Sequence edits in a minibinder against ISDra2 TnpA

The target was the ISDra2 transposase TnpA from Deinococcus radiodurans.

Target sequence: MTYVILPLEMKKGRGYVYQLEYHLIWCVKYRHQVLVGEVADGLKDILRDIAAQNGLEVITMEVMPDHVHLLLSATPQQAIPDFVKALKGASARRMFVAYPQLKEKLWGGNLWNPSYCILTVSENTRAQIQKYIESQHDKE

Starting binder sequence: EPPPRFFLVRFQFGNDDGSTEGDVTVEIDINGVTGRARIRIEQGGRVQVFDAPPTAEAIRRVIFAALPDLPQDKKDLVDVMLAFLAFKMAQ

This is the structural model for those sequences.
Amino acid sequence: MTYVILPLEMKKGRGYVYQLEYHLIWCVKYRHQVLVGEVADGLKDILRDIAAQNGLEVITMEVMPDHVHLLLSATPQQAIPDFVKALKGASARRMFVAYPQLKEKLWGGNLWNPSYCILTVSENTRAQIQKYIESQHDKE
Amino acid sequence: EPPPRFFLVRFQFGNDDGSTEGDVTVEIDINGVTGRARIRIEQGGRVQVFDAPPTAEAIRRVIFAALPDLPQDKKDLVDVMLAFLAFKMAQ
Repeated sequence: MTYVILPLEMKKGRGYVYQLEYHLIWCVKYRHQVLVGEVADGLKDILRDIAAQNGLEVITMEVMPDHVHLLLSATPQQAIPDFVKALKGASARRMFVAYPQLKEKLWGGNLWNPSYCILTVSENTRAQIQKYIESQHDKE
Repeated sequence: EPPPRFFLVRFQFGNDDGSTEGDVTVEIDINGVTGRARIRIEQGGRVQVFDAPPTAEAIRRVIFAALPDLPQDKKDLVDVMLAFLAFKMAQ
């Protein structure tokens, strides 16, 4: 028996339903404050393009001077390391081409710190889900 | 007269190169009845559990004390994560 989580914005695939939303965070190398003005605007456009090309939905995006926040929706077929690599790797390459001045502070050719933080986003708490599952026992 | 607040977040810190060396998971469980934070830190199969005041500053001290060799790129993420945590706790 497959359990069902009932959040508000469920999505559908072939023979299944899902909600896979992530808060993804990463920092500029050395926390340089370079994501400002036209550089920040360009990054937003580039990240939207990369997300679209990879079948990721960007729900919310905030570009801060030294770090990025994305709220993403992904499919069950997409692995976290794969889409992080796509977003960070491709954006770094395109940003250096579009804004070569970035190399003045980032002479090693790395726009981003080599790590990320991720968490899943849900309307249900662990406790709510546990209580629901445990209560199924009592219905028989 | 609001009910006690319970708040759980779990942060996964990963590496871009796909390696699992130095992967860190931090779970922060705020108990509104006790007014305390339970902080569970997992790295390399080692688990450490702490009890602390439910503030970003106290949680930061716990994380950095528990992980004294944390590389700077992950320390940067901890600071950004704790700003997010402070925002969530204010909701």

All structures and binding effects described here were computed, and none were measured.

1. Changing binder phenylalanine 11 to methionine gave tighter predicted binding. Both side chains, on the binder's first strand, rested against target Cys117 and Leu119, so flexible methionine may simply have fitted that surface better than a rigid ring. Binder Asp73 also gained backbone-mediated hydrogen bonds with target Ser115. This variant became the working design.

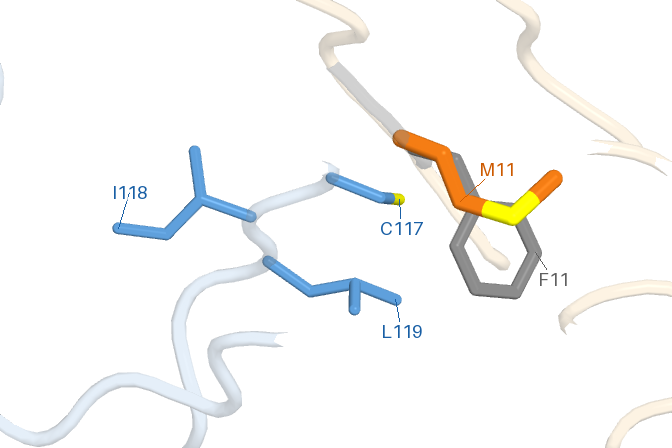
Phenylalanine 11 to methionine, with the old side chain gray, the new one orange, and target Cys117, Ile118 and Leu119 blue. In every panel, a dashed line is a polar contact in that particular model; some don't hold up in repeat predictions, and the text doesn't count them.

2. Phenylalanine 13 to leucine with glycine 44 to asparagine seemed to hurt predicted binding badly. On the first strand, Leu13 kept the ring's contact with target Cys117, while loop position 44 made no lasting target contact either way. Binder Asp73 and Lys74 lost interactions with target Ser115, but neither edit could be blamed individually. Both were dropped.

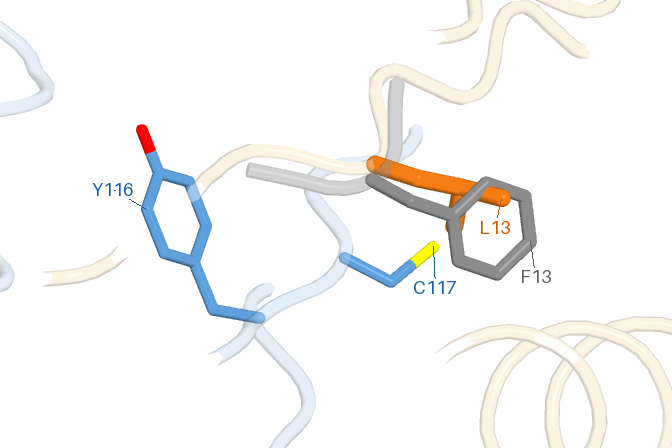
Phenylalanine 13 to leucine beside target Tyr116 and Cys117.

3. With arginine 10 to lysine and proline 71 to serine, predicted affinity was essentially neither gained nor lost. Lysine left a positive charge on the first strand near target Arg126, presumably preserving any repulsion. Neither residue at loop position 71 engaged the target steadily. The working design was unchanged.

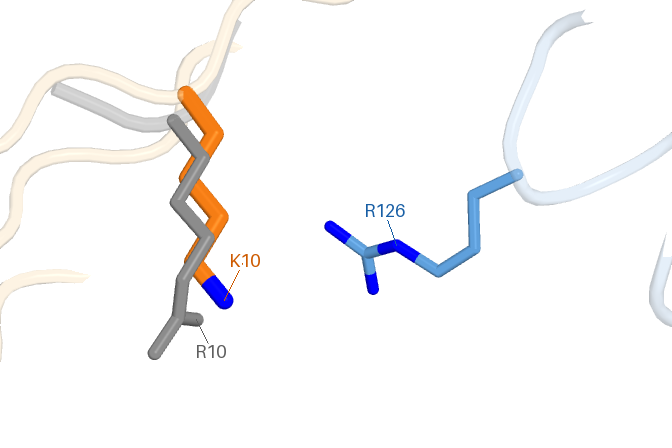
Arginine 10 to lysine near target Arg126.

4. The variant combining phenylalanine 13 to leucine and glycine 14 to leucine was expected to bind about as well as the working design. Leu14 kept glycine's backbone hydrogen bond to target Tyr116 and added packing there, and Leu13 still met Cys117. Binder Met11, however, lost contact with target Cys117 and Leu119, possibly offsetting the gain. Neither edit was kept.

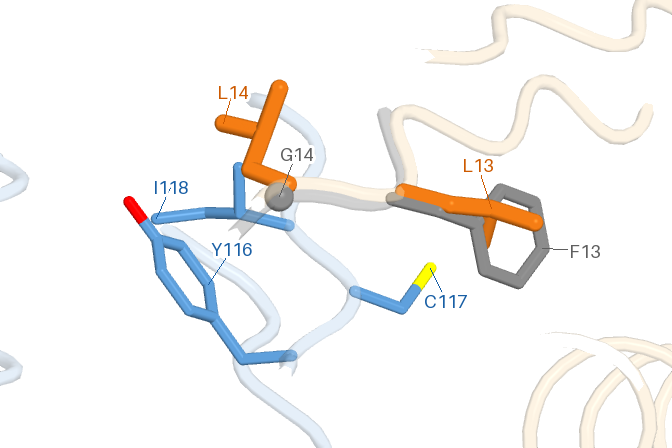
Glycine 14 to leucine and phenylalanine 13 to leucine, with target Tyr116, Cys117 and Ile118.

5. In the modelled complex, aspartate 76 to tyrosine probably bound less favorably than the working design. From the binder's second helix, tyrosine reached target Tyr30 as well as the existing partner, Arg31. Meanwhile, binder Met11 came away from target Leu119 and the contacts around target Ser115 rearranged, which may have cost more than the ring added. Aspartate stayed.

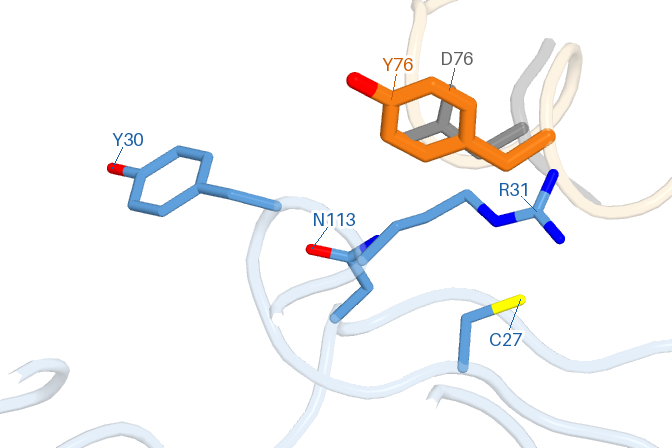
Aspartate 76 to tyrosine among target Cys27, Tyr30, Arg31 and Asn113.

6. Versus the working design, arginine 10 to lysine alone was predicted to bind about equally well. Arginine had sat near target Arg126, whereas lysine only grazed Ile118, Leu119 and Thr120. Together with variant 3, this suggested little preference between the two positive side chains. The edit was not carried forward.

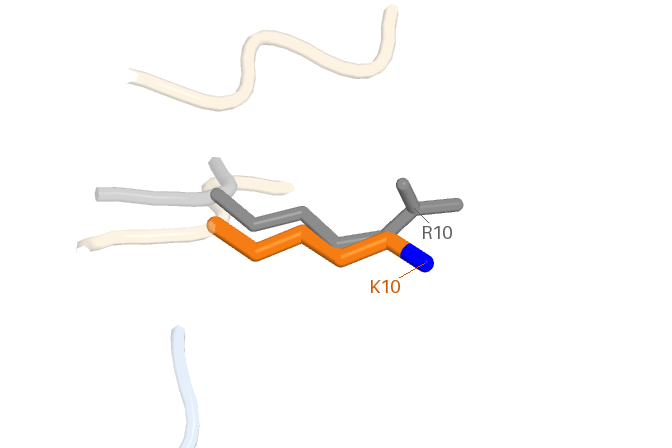
Arginine 10 to lysine, with no target residue near enough to be drawn.

7. Changing proline 4 to leucine and phenylalanine 13 to leucine gave much looser predicted binding. Loop position 4 had no stable target partner before or after, and position 13 stayed against target Cys117, so the local contacts did not explain the drop. Elsewhere, binder Met11 and Asp73 lost packing against target Leu119 and Pro114, respectively. The pair was discarded.

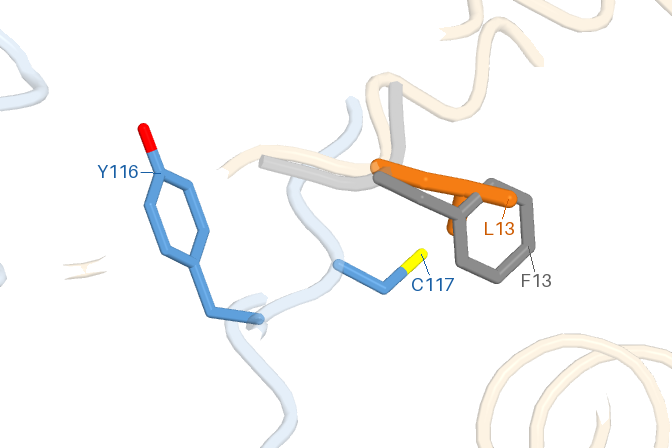
Phenylalanine 13 to leucine, shown with target Tyr116 and Cys117.

8. Glycine 14 to aspartate appeared to hurt computed binding severely. The backbone hydrogen bond to target Tyr116 survived, and the new side chain lay against that residue, but binder Met11 lost target Cys117. Leucine had been tolerated here in variant 4, so the cost of partly burying a charge was a plausible cause. Glycine stayed.

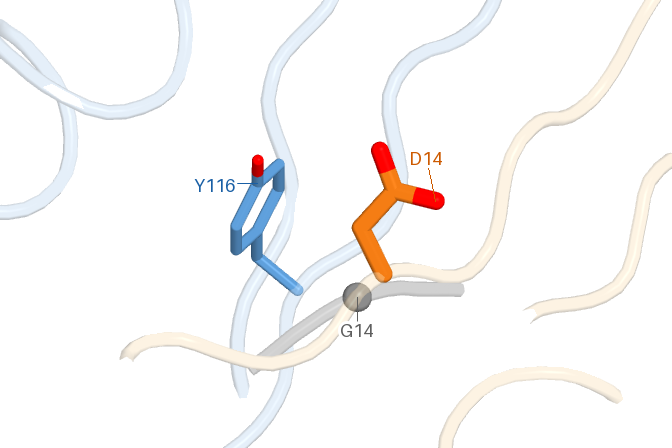
Glycine 14 to aspartate next to target Tyr116.

9. As a result of lysine 74 to histidine and valine 80 to isoleucine, much predicted affinity was lost. The original residues, both on the second helix, had touched target Ser115 and His67, respectively. The variant could not be placed reliably on the target, leaving no contacts to explain the loss. Neither edit was kept.

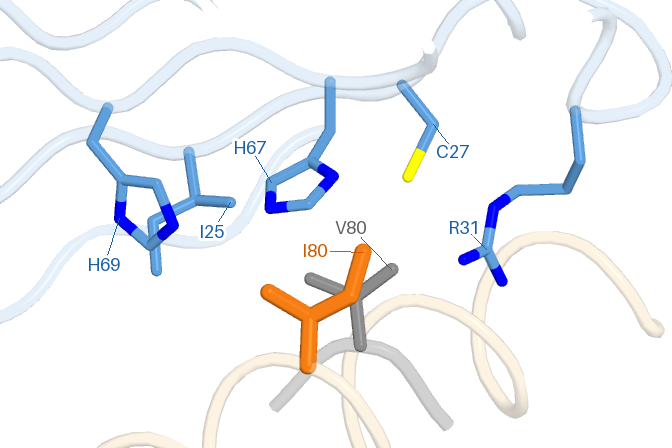
Valine 80 to isoleucine, with target Ile25, Cys27, Arg31, His67 and His69.

10. The variant carrying asparagine 15 to valine and aspartate 76 to tryptophan was expected to bind more avidly than the working design. Valine, which suits strands, settled against target Pro114, where asparagine had only brushed the surface. Tryptophan kept the contact with target Arg31, and its broad ring may have suited arginine's flat charged group. Binder Arg5 also gained a salt bridge to target Glu123, and binder Leu8 a backbone hydrogen bond to Ser122. The credit could not be divided, and both edits joined Met11 in the working design.

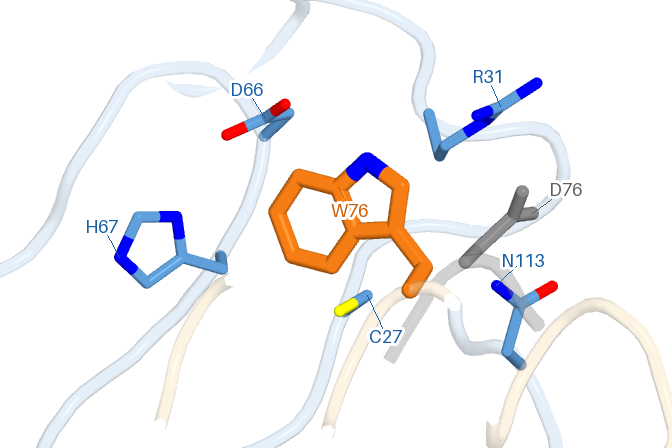
Aspartate 76 to tryptophan among target Cys27, Arg31, Asp66, His67 and Asn113.

11. In the modelled complex, leucine 77 to glutamine bound far less favorably than the working design. This second-helix leucine had nestled against target Ile25, Ser115 and Tyr116. Glutamine occupied much the same spot and hydrogen-bonded to Ser115, but that probably did not repay stripping water from its amide. Leucine was retained.

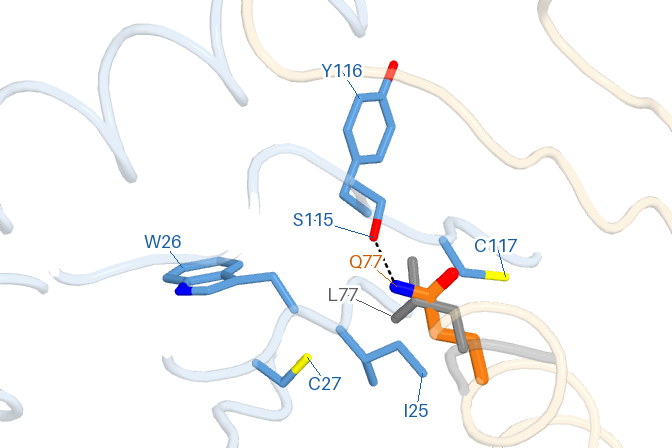
Leucine 77 to glutamine, with target residues including Ile25, Ser115, Tyr116 and Cys117.

12. Versus the working design, glutamine 12 to glutamate with tryptophan 76 to aspartate was predicted to bind far worse. Binder Gln12 had paired with the backbone of target Ile118, and Trp76 had leaned on target Arg31. The edits added negative charge and removed a large ring, but no dependable binding geometry emerged to show which mattered. Both were dropped.

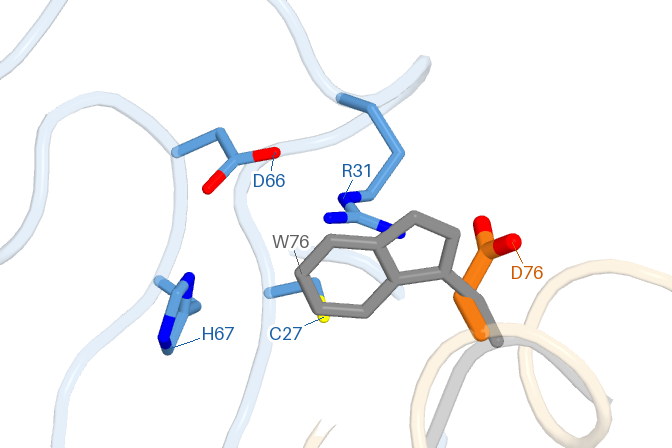
Tryptophan 76 to aspartate, with target Cys27, Arg31, Asp66 and His67.

13. Changing leucine 8 to phenylalanine gave looser predicted binding. This first-strand position kept its backbone hydrogen bond to target Ser122. The binder's N-terminal residues picked up target Tyr132, while its second helix lost contacts with Asn113, Ser115 and His69, hinting that the larger ring shifted the binder's seating. Leucine stayed.

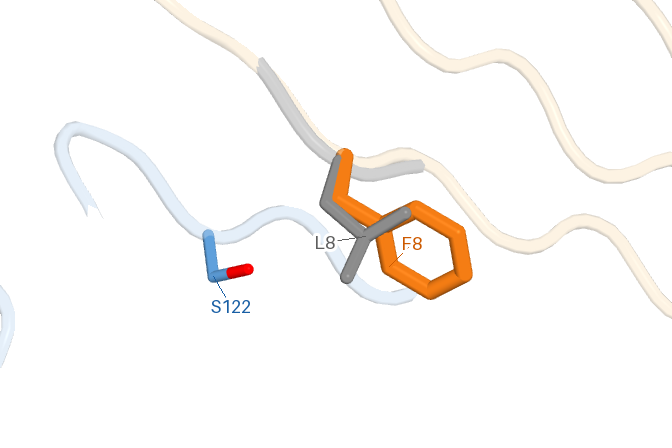
Leucine 8 to phenylalanine near target Ser122, with the old binder laid onto the new pose.

14. Phenylalanine 13 to leucine with glycine 14 to leucine, now alongside Val15 and Trp76, seemed to hurt predicted binding. As in variant 4, Leu13 touched target Cys117, Leu14 added packing against Tyr116, and binder Met11 lost target Leu119. A side chain at position 14 may have disturbed the strand's fit, at a cost that depended on the surrounding sequence. The pair was set aside.

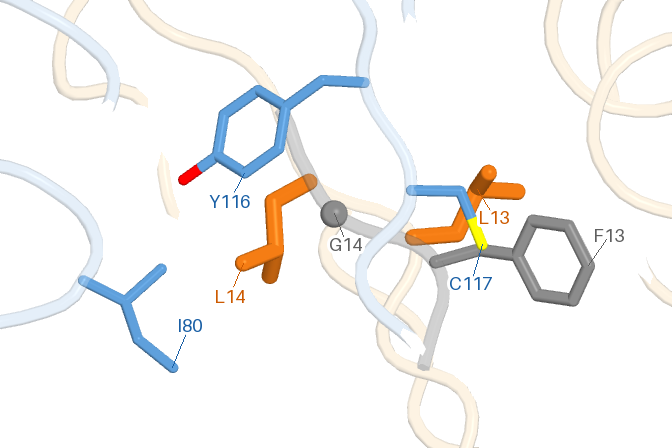
Glycine 14 to leucine and phenylalanine 13 to leucine, with target Ile80, Tyr116 and Cys117.

15. As a result of phenylalanine 13 to leucine alone, predicted affinity was gained. Contact with target Cys117 persisted, while binder Gln12 gained packing against target Ile118, and binder Met81 against His23. The smaller side chain may have let its neighbors settle closer in this background; variants 2, 4 and 7 had carried other edits and lacked Val15 and Trp76. The comparison also pointed to Leu14 as the liability in variant 14. Leu13 was kept.

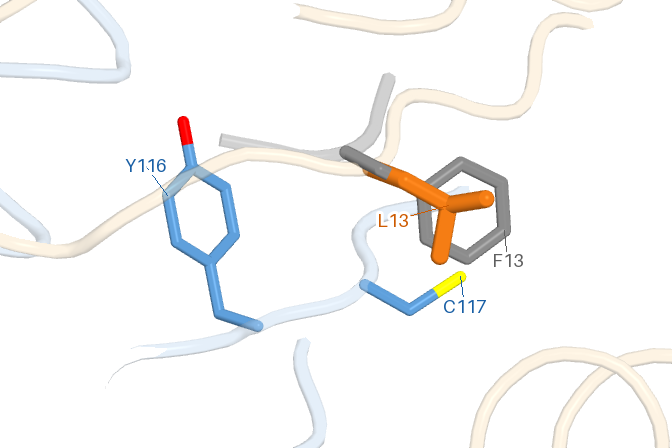
Phenylalanine 13 to leucine next to target Tyr116 and Cys117.

Variant 15 was the best overall, carrying Met11, Leu13, Val15 and Trp76, and its predicted binding was far better than that of the starting design.

Final binder sequence: EPPPRFFLVRMQLGVDDGSTEGDVTVEIDINGVTGRARIRIEQGGRVQVFDAPPTAEAIRRVIFAALPDLPQDKKWLVDVMLAFLAFKMAQ

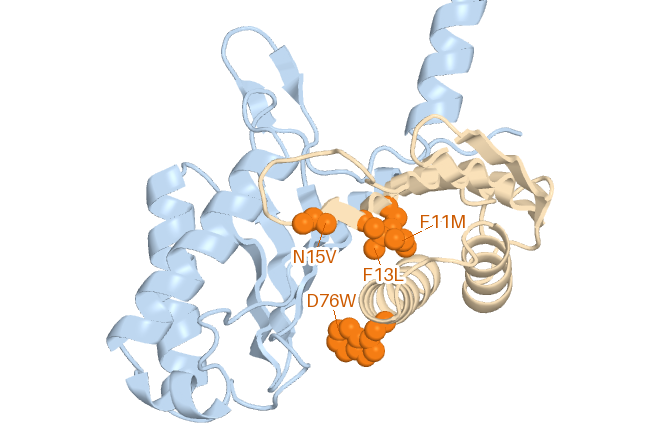
The whole final complex, with the target pale blue, the binder pale orange, and side chains that differ from the start as orange spheres.

The predictions favored a binder that paired its first strand with the target's backbone, using binder positions 6, 8, 10, 12 and 14 along target Asn124 to Tyr116. Salt bridges flanked this pairing, from binder Arg5 to target Glu123 and from binder Asp16 to target Lys88. Along the strand, moderate nonpolar side chains did better than phenylalanine: leucine at 8, methionine at 11 and, in the final background, leucine at 13. Nothing tried improved on glycine at 14, and position 10 accepted arginine or lysine.

On the second helix, the predictions favored nonpolar leucine at 77 against target Ile25 and Tyr116, with binder Val80, Met81 and Phe84 extending that patch and Asp73 hydrogen-bonding to target Asn113 and Ser115. Tryptophan at 76, against target Cys27, Arg31 and His67, was favored in combination with valine at 15, although tyrosine alone at 76 probably hurt. The changes to avoid were aspartate at 14, glutamine at 77 and phenylalanine at 8, along with the pairs His74 with Ile80 and Glu12 with Asp76.